Q: The target is phosphoglycolate phosphatase from Desulfuromonadia, possibly one domain of it: MEMRYNKKKPVRALLFDLDGTLLRVDMSRFIPSYVEGLAQYSGAYAKPKKFIRAKLGSIRNLLKTSGDGIMSNEARITSYLQAELDMPEQALVEMFQRYAAERLEELREFVRPIPLAKKILQDCRQLNLPLVLATNPVFPEFMIRARLRWAGLDDIPFDYLTSTENSCYCKPESEYFHEISNYLQVKPENCLMIGNDAHQDMAATAIGMQTFLVDTWLIETEGAQWPYHGRGDHNALQHFLSQRLAGE

The starting minibinder is: MPDSFSISFSQFLEILLDMFRDDDIDDEDSEKEYATLLKEGLNISDEDAPKILSLFFKAIRSR

The two are predicted to dock like this:
């Protein structure tokens, strides 16, 4: 469902989804390789199968239950894993640190750059607007920054990125988008959310954010239909931004 | 590019959790069944489906 306004609100912040918008991730190989690799560090606390089930369950728990605005997504994952695995918090922290140091780079082969993404971000950076990486905060920051590096985007200075450490909610919850708007001190109607998921990303419309649906690698899932202010492939996105942000 | 780049993380996560729902998932008959589900349910390629399953069943069987 496409929305058109007779008057357009000024854009004072840019929010970009990551996977399918700024880079590509082969999720069918990335996720299994990540959880299997991590499970090798569960040691005496859990067999790999039990750890993998608990880790996947912890992420599903973030996506299927509402946050409370108090516990971070990181704390919610840690609490879930501790309950399922009898692992002390210190053991979980050490596990993630060792994985990051020893095996994280094995995931590099599942990430591909999107050729126009870097140019689009460089053009946006020239506009002196807050630039936010609004990826669903189900991964820790080190994994998000690794994907940026593997896609050649690590030299783009984002003013904020959403991760398990700094977020209490997930897409499509309105509170997720409110947390970004509040952090930036920018009204939702002055934020532009750009993403490829017709439900998860376009739900930003529910709090009055402007939206662009990037449909090169479109994800359409069952659920609520959300309006958007623009839609198209990455070329159309580049054109939309150049026109929409002219005179900023 | 392979269709595996267009898979919703949320949808894929539900399939993975279903695979780990049953304690007998790690036998060869279960492995073939889940290979079929990945190929037909998520349009994962004939090349990629065995790779995904090999990672999971290797980890399960190494214990």
């Amino acid at each position: 469902m496409e929305m058109r306004y007779n008057k357009k609100k000024p854009v004072r912040a840019l929010l970009f989804d990551l996977d399918g918008t700024l880079l590509r991730v082969d999720m069918s190989r990335f996720i299994p390789s990540y959880v299997e690799g991590l499970a090798q560090y569960s040691g005496a606390y859990a067999k790999p199968k039990k750890f993998i089930r608990a880790k996947l369950g912890s992420i599903r728990n973030l996506l299927k239950t509402s946050g409370d605005g108090i516990m971070s997504n990181e704390a919610r994952i840690t609490s879930y894993l501790q309950a399922e695995l009898d692992m002390p918090e210190q053991a979980l922290v050490e596990m993630f640190q060792r994985y990051a140091a020893e095996r994280l780079e094995e995931l590099r082969e599942f990430v591909r750059p999107i050729p126009l993404a870097k140019k689009i971000l460089q053009d946006c950076r020239q506009l002196n607007l807050p630039l936010v990486l609004a990826t669903n905060p189900v991964f820790p920051e080190f994994m998000i920054r690794a994907r940026l590096r593997w896609a050649g985007l690590d030299d783009i200075p984002f003013d904020y990125l959403t991760s398990t450490e700094n977020s209490c909610y997930c897409k499509p919850e309105s509170e997720y988008f409110h947390e970004i708007s509040n952090y930036l001190q920018v009204k939702p109607e002055n934020c532009l959310m750009i993403g490829n998921d017709a439900h998860q990303d376009m739900a930003a419309t529910a709090i009055g954010m402007q939206t662009f649906l990037v449909d090169t690698w479109l994800i359409e899932t069952e659920g609520a239909q959300w309006p958007y202010h623009g839609r198209g492939d990455h070329n159309a996105l580049q054109h939309f931004l150049s026109q929409r942000l002219a005179g900023e | 590019m392979p269709d595996s780049f267009s898979i919703s993380f949320s949808q894929f996560l539900e399939i993975l959790l279903d695979m780990f729902r049953d304690d007998d998932i790690d036998d060869e008959d279960s492995e073939k069944e889940y290979a079929t589900l990945l190929k037909e349910g998520l349009n994962i390629s004939d090349e990629d489906a065995p790779k995904i399953l090999s990672l999971f069943f290797k980890a399960i069987r190494s214990r």

A: All structures and binding outcomes here are computed, not measured.

Q: Is the K51→A variant predicted to bind more or less avidly than the starting design?

A: About equally. Binder K51, in helix 3, sits near the like charge of target R29. Alanine removes that repulsion, and binder D48 gains a salt bridge to R29, but with no evident benefit. The start remains the working design.

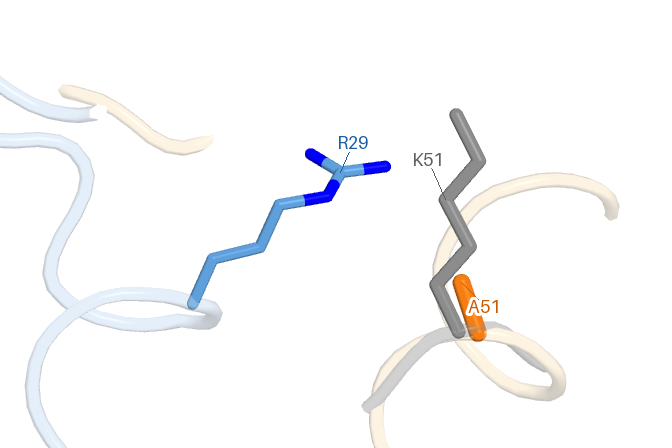
K51→A beside target R29, with the old side chain gray, the new one orange and target residues blue. Throughout, dashed lines are the polar contacts of just the one model drawn; some don't hold up in repeat predictions, and the text doesn't count them.

Q: How does S4→T/D23→G stack up against the working design?

A: Behind it in predicted binding, so it is set aside. Both are binder loop positions: S4 hydrogen-bonds to target D26, and D23 makes a backbone hydrogen bond with target K49. The variant has no reliable modelled placement, and either replacement could be responsible.

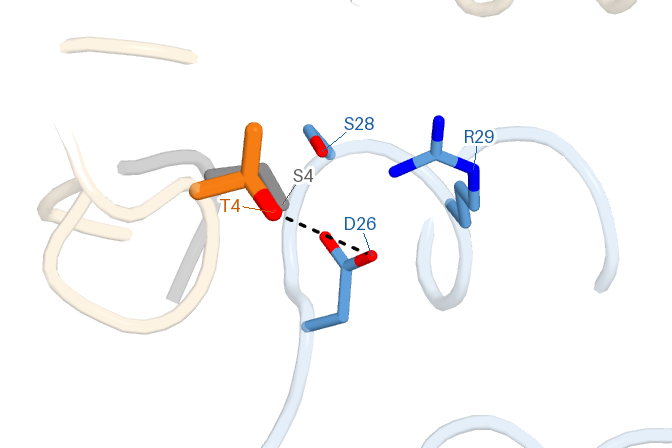
S4→T with target D26, S28 and R29.

Q: Would you keep I52→V or drop it?

A: Either way; predicted binding hardly shifts, so isoleucine stays. This helix 3 residue rests against target S28 and P32. The shorter valine reaches only S28, suggesting that its contact with P32 is dispensable.

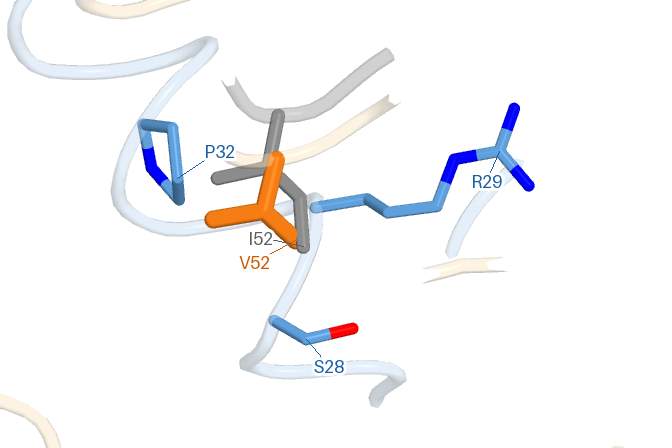
I52→V with target S28, R29 and P32.

Q: Does binding get worse or better with I7→R/R63→M?

A: Most likely neither, by the prediction, and the pair is not adopted. Both binder loop residues are peripheral. I7 grazes target M27, S28 and I219, while arginine grazes only I219. R63 brushes target K47, and methionine finds no steady partner.

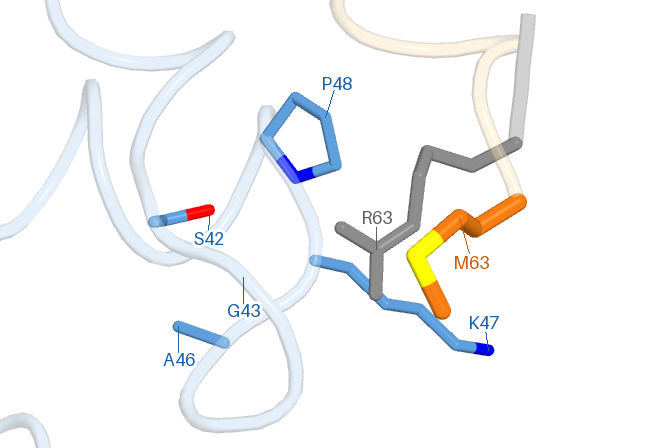
R63→M with target residues including A46, K47 and P48.

Q: Does M1→D/F9→L bind more or less avidly?

A: About equally in the model, so the working design stands. Binder M1 loses a faint touch on target R112. In helix 1, leucine retains F9's contacts with target I31 and L63 but misses I59. Elsewhere, binder S10 gains a hydrogen bond to target K64, while binder F5 loses much of its packing. A smaller hydrophobic residue seems tolerable at position 9, at least in this pairing.

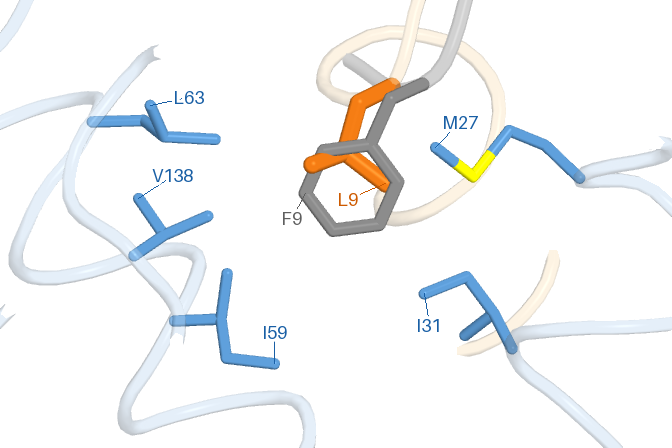
F9→L with target M27, I31, I59, L63 and V138.

Q: Where does L55→A/I60→V rank?

A: Roughly level in predicted binding, and it is not carried forward. Shortening these helix 3 side chains gives up L55's packing on target P32 and S33, and I60's on target K49. New salt bridges, from binder D3 to target R24 and binder D48 to target R29, may compensate.

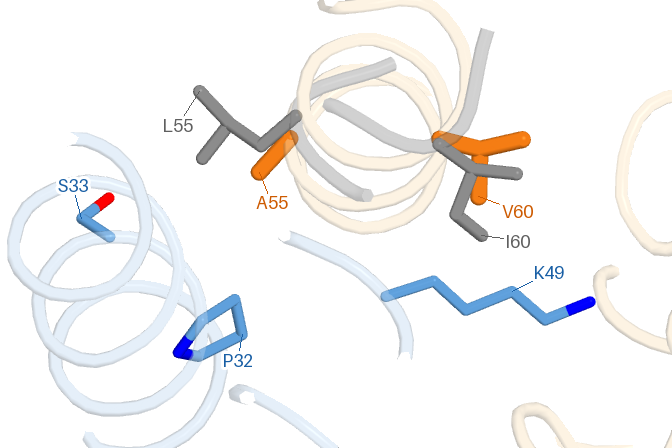
L55→A/I60→V with target P32, S33 and K49.

Q: Is R21→I one to keep or drop?

A: Either way; computed binding is much the same, so arginine remains. Both side chains only skim target R53 from helix 1, which probably leaves their chemistry little to influence.

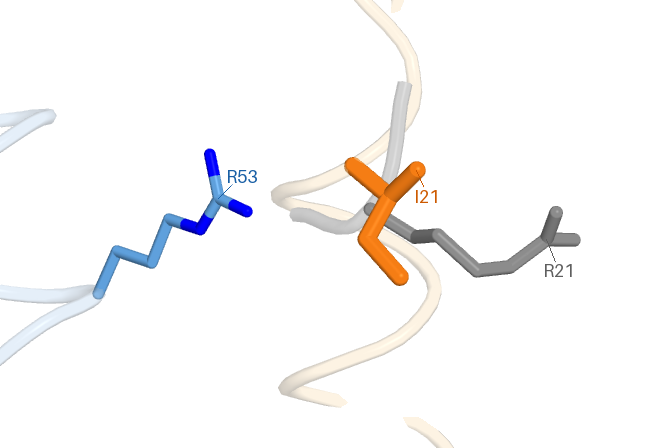
R21→I beside target R53.

Q: Is binding worse or better with F5→D/L17→W?

A: Better, the prediction says, and this becomes the working design. In the binder's opening loop, F5 lies against target R24, V25, D26 and R112. Aspartate instead forms a salt bridge with R24 and contacts target W217. In helix 1, tryptophan keeps L17's contacts with target L56 and R60 and extends to R53 and G57, as suits a broad ring lying along a helix. Binder E14 also gains a salt bridge to target K64. Charge pairing and wider packing may both help, but their shares can't be separated.

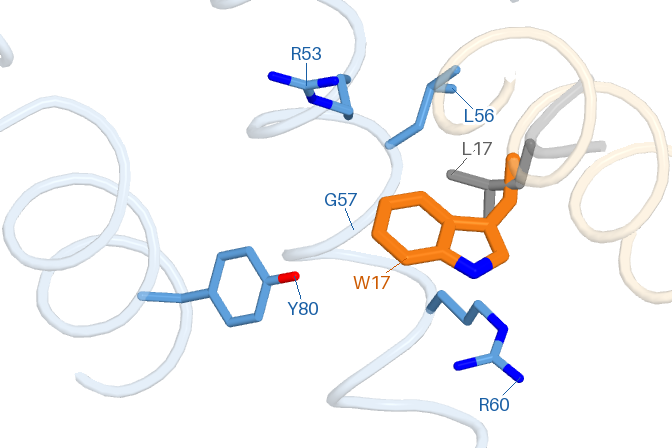
L17→W with target R53, L56, G57, R60 and Y80.

Q: Does F9→K bind more or less avidly than the working design?

A: Far less avidly, as predicted, and it is discarded. Binder F9 nestles among target I31, I59 and L63, and with lysine no convincing complex emerges. Since leucine was tolerated, the likely problem is burying a charge in this hydrophobic patch.

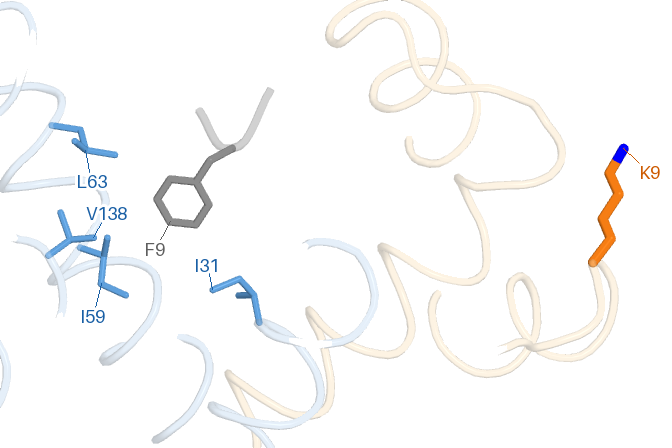
F9→K laid onto the earlier design's pose, with target I31, I59, L63 and V138.

Q: How does F20→A compare?

A: It comes out ahead in predicted binding and becomes the working design. F20, in helix 1, touches target K49, I52, R53 and L56; alanine keeps only R53. Binder L16 gains packing on target I31 and P32, and binder D3 a hydrogen bond to target W217, while helix 3 loses some packing. Perhaps removing the ring lets helix 1 settle differently, though the contacts don't fully explain the gain.

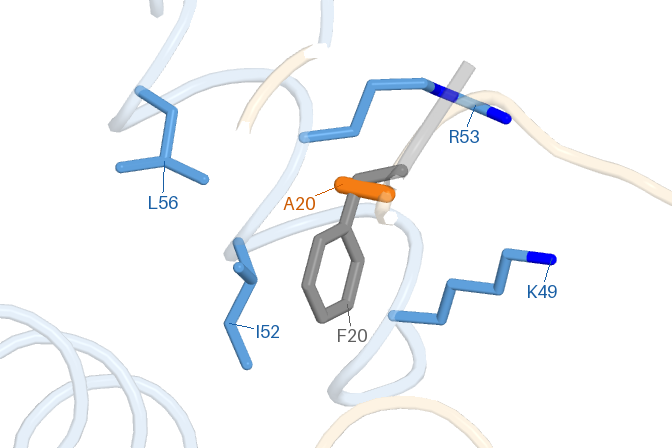
F20→A with target K49, I52, R53 and L56.

Q: Would you keep L13→P or drop it?

A: Drop it; predicted binding suffers badly. Binder L13 presses against target L56, I59 and R60 from within helix 1, and the variant can't be placed with confidence. Proline lacks both leucine's reach and a backbone amide hydrogen, so it probably disturbs the helix as well as the packing.

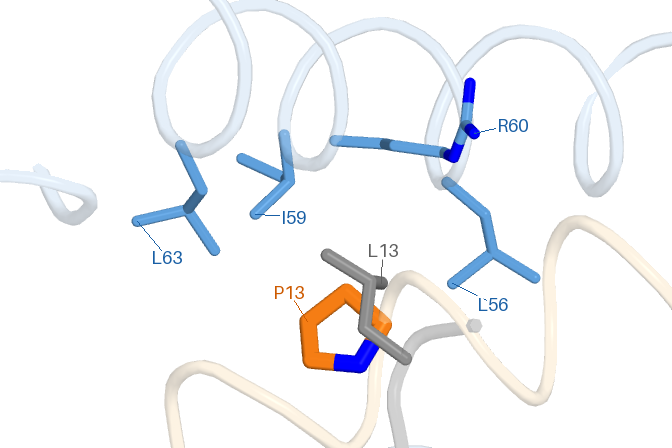
L13→P with target L56, I59, R60 and L63.

Q: Does binding get worse or better with P2→F/F57→L?

A: Better, by the prediction, and both enter the working design. In the binder's opening loop, P2 has no steady target contact, and phenylalanine just brushes target D26. Position 57, in helix 3, has no stable partner on the target before or after. Binder L55 gains packing on target R29, and binder K51 no longer sits close to that like charge, but other contacts disappear. The cause of the gain is unclear.

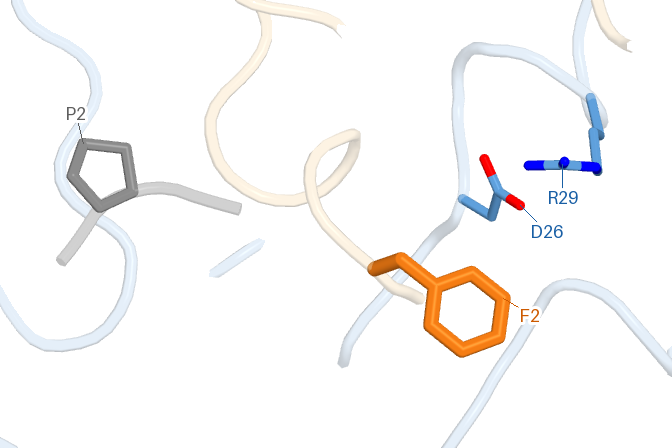
P2→F with target D26 and R29, the old binder laid onto the new pose.

Q: Is F2→D/F56→I expected to bind more or less avidly?

A: Less avidly, so both phenylalanines stay. Binder position 2 trades a light touch on target D26 for one on R24. In helix 3, F56 spans target P32, I52 and L56, whereas isoleucine reaches only P32. Losing that hydrophobic coverage is a plausible cause, though neither replacement is tested alone.

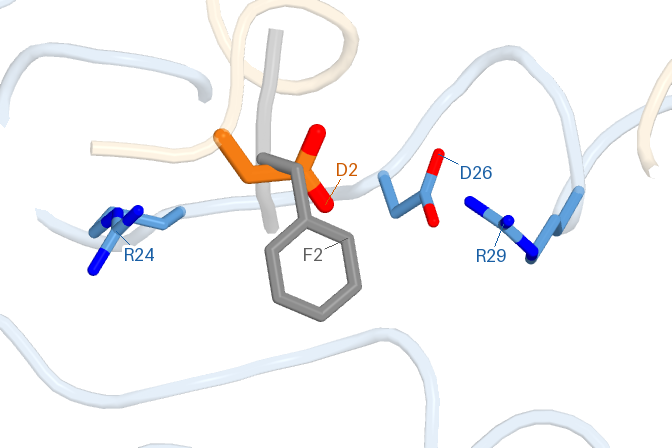
F2→D with target R24, D26 and R29.

Q: How does D22→Y stack up against the working design?

A: Behind it in the model, so aspartate is retained. This binder loop position makes a backbone hydrogen bond with target K49 with either side chain, so the contacts don't account for the decline.

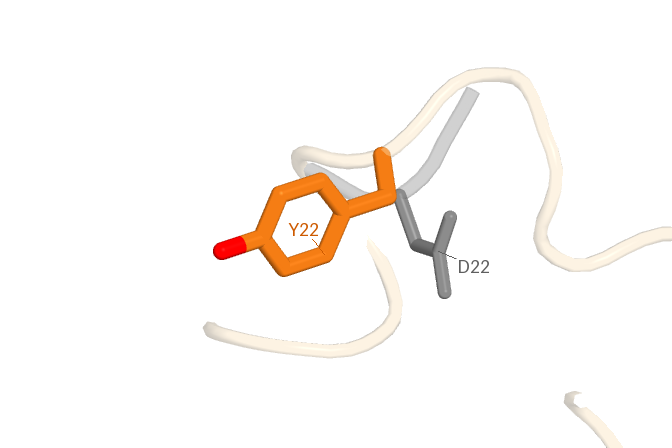
D22→Y, with no target residue close enough to be drawn.

Q: Would you keep S62→G or drop it?

A: Keep it; predicted binding improves. Near the binder's C-terminus, serine's hydrogen bond to target Q40 gives way to a light touch on target P48. Binder I60 gains a backbone-to-backbone hydrogen bond with target K49, and binder D5 bonds to the backbone of target V25. Glycine's flexibility may let the tail fit more closely.

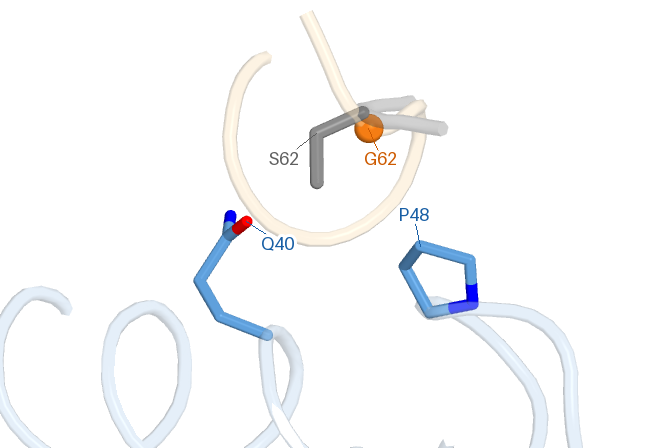
S62→G with target Q40 and P48.

Q: Which design is best overall?

A: The one carrying P2→F/F5→D/L17→W/F20→A/F57→L/S62→G, predicted to bind far better than the start, with a confidently modelled interface: MFDSDSISFSQFLEILWDMARDDDIDDEDSEKEYATLLKEGLNISDEDAPKILSLFLKAIRGR

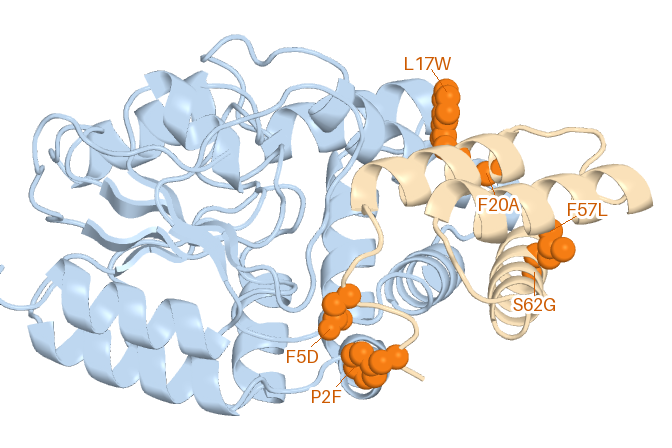
The final complex, with the target pale blue, the binder pale orange and side chains that differ from the start as orange spheres.

Q: What does this target want from a binder?

A: The predictions favor a hydrophobic face on helix 1. Binder F9 and L13 cover target I31, L56, I59 and L63, with F12 and L16 against target I31 and P32. Binder position 17 suits a broad ring along target L56, G57 and R60, while position 20 does better small. From helix 3, aromatic F56 reaches target P32, I52 and L56.

Around that core, the favored design pairs acids with the target's basic residues: binder D5 with R24, E14 with R60 and K64, and D48 with R29. It also has phenylalanine at binder position 2 and glycine at 62. Support for positions 2, 5, 17 and 56 comes from paired replacements, so it is less certain.

The predictions argue most strongly against lysine at binder position 9 and proline at 13, and also against tyrosine at 22 and the S4→T/D23→G and F2→D/F56→I pairs.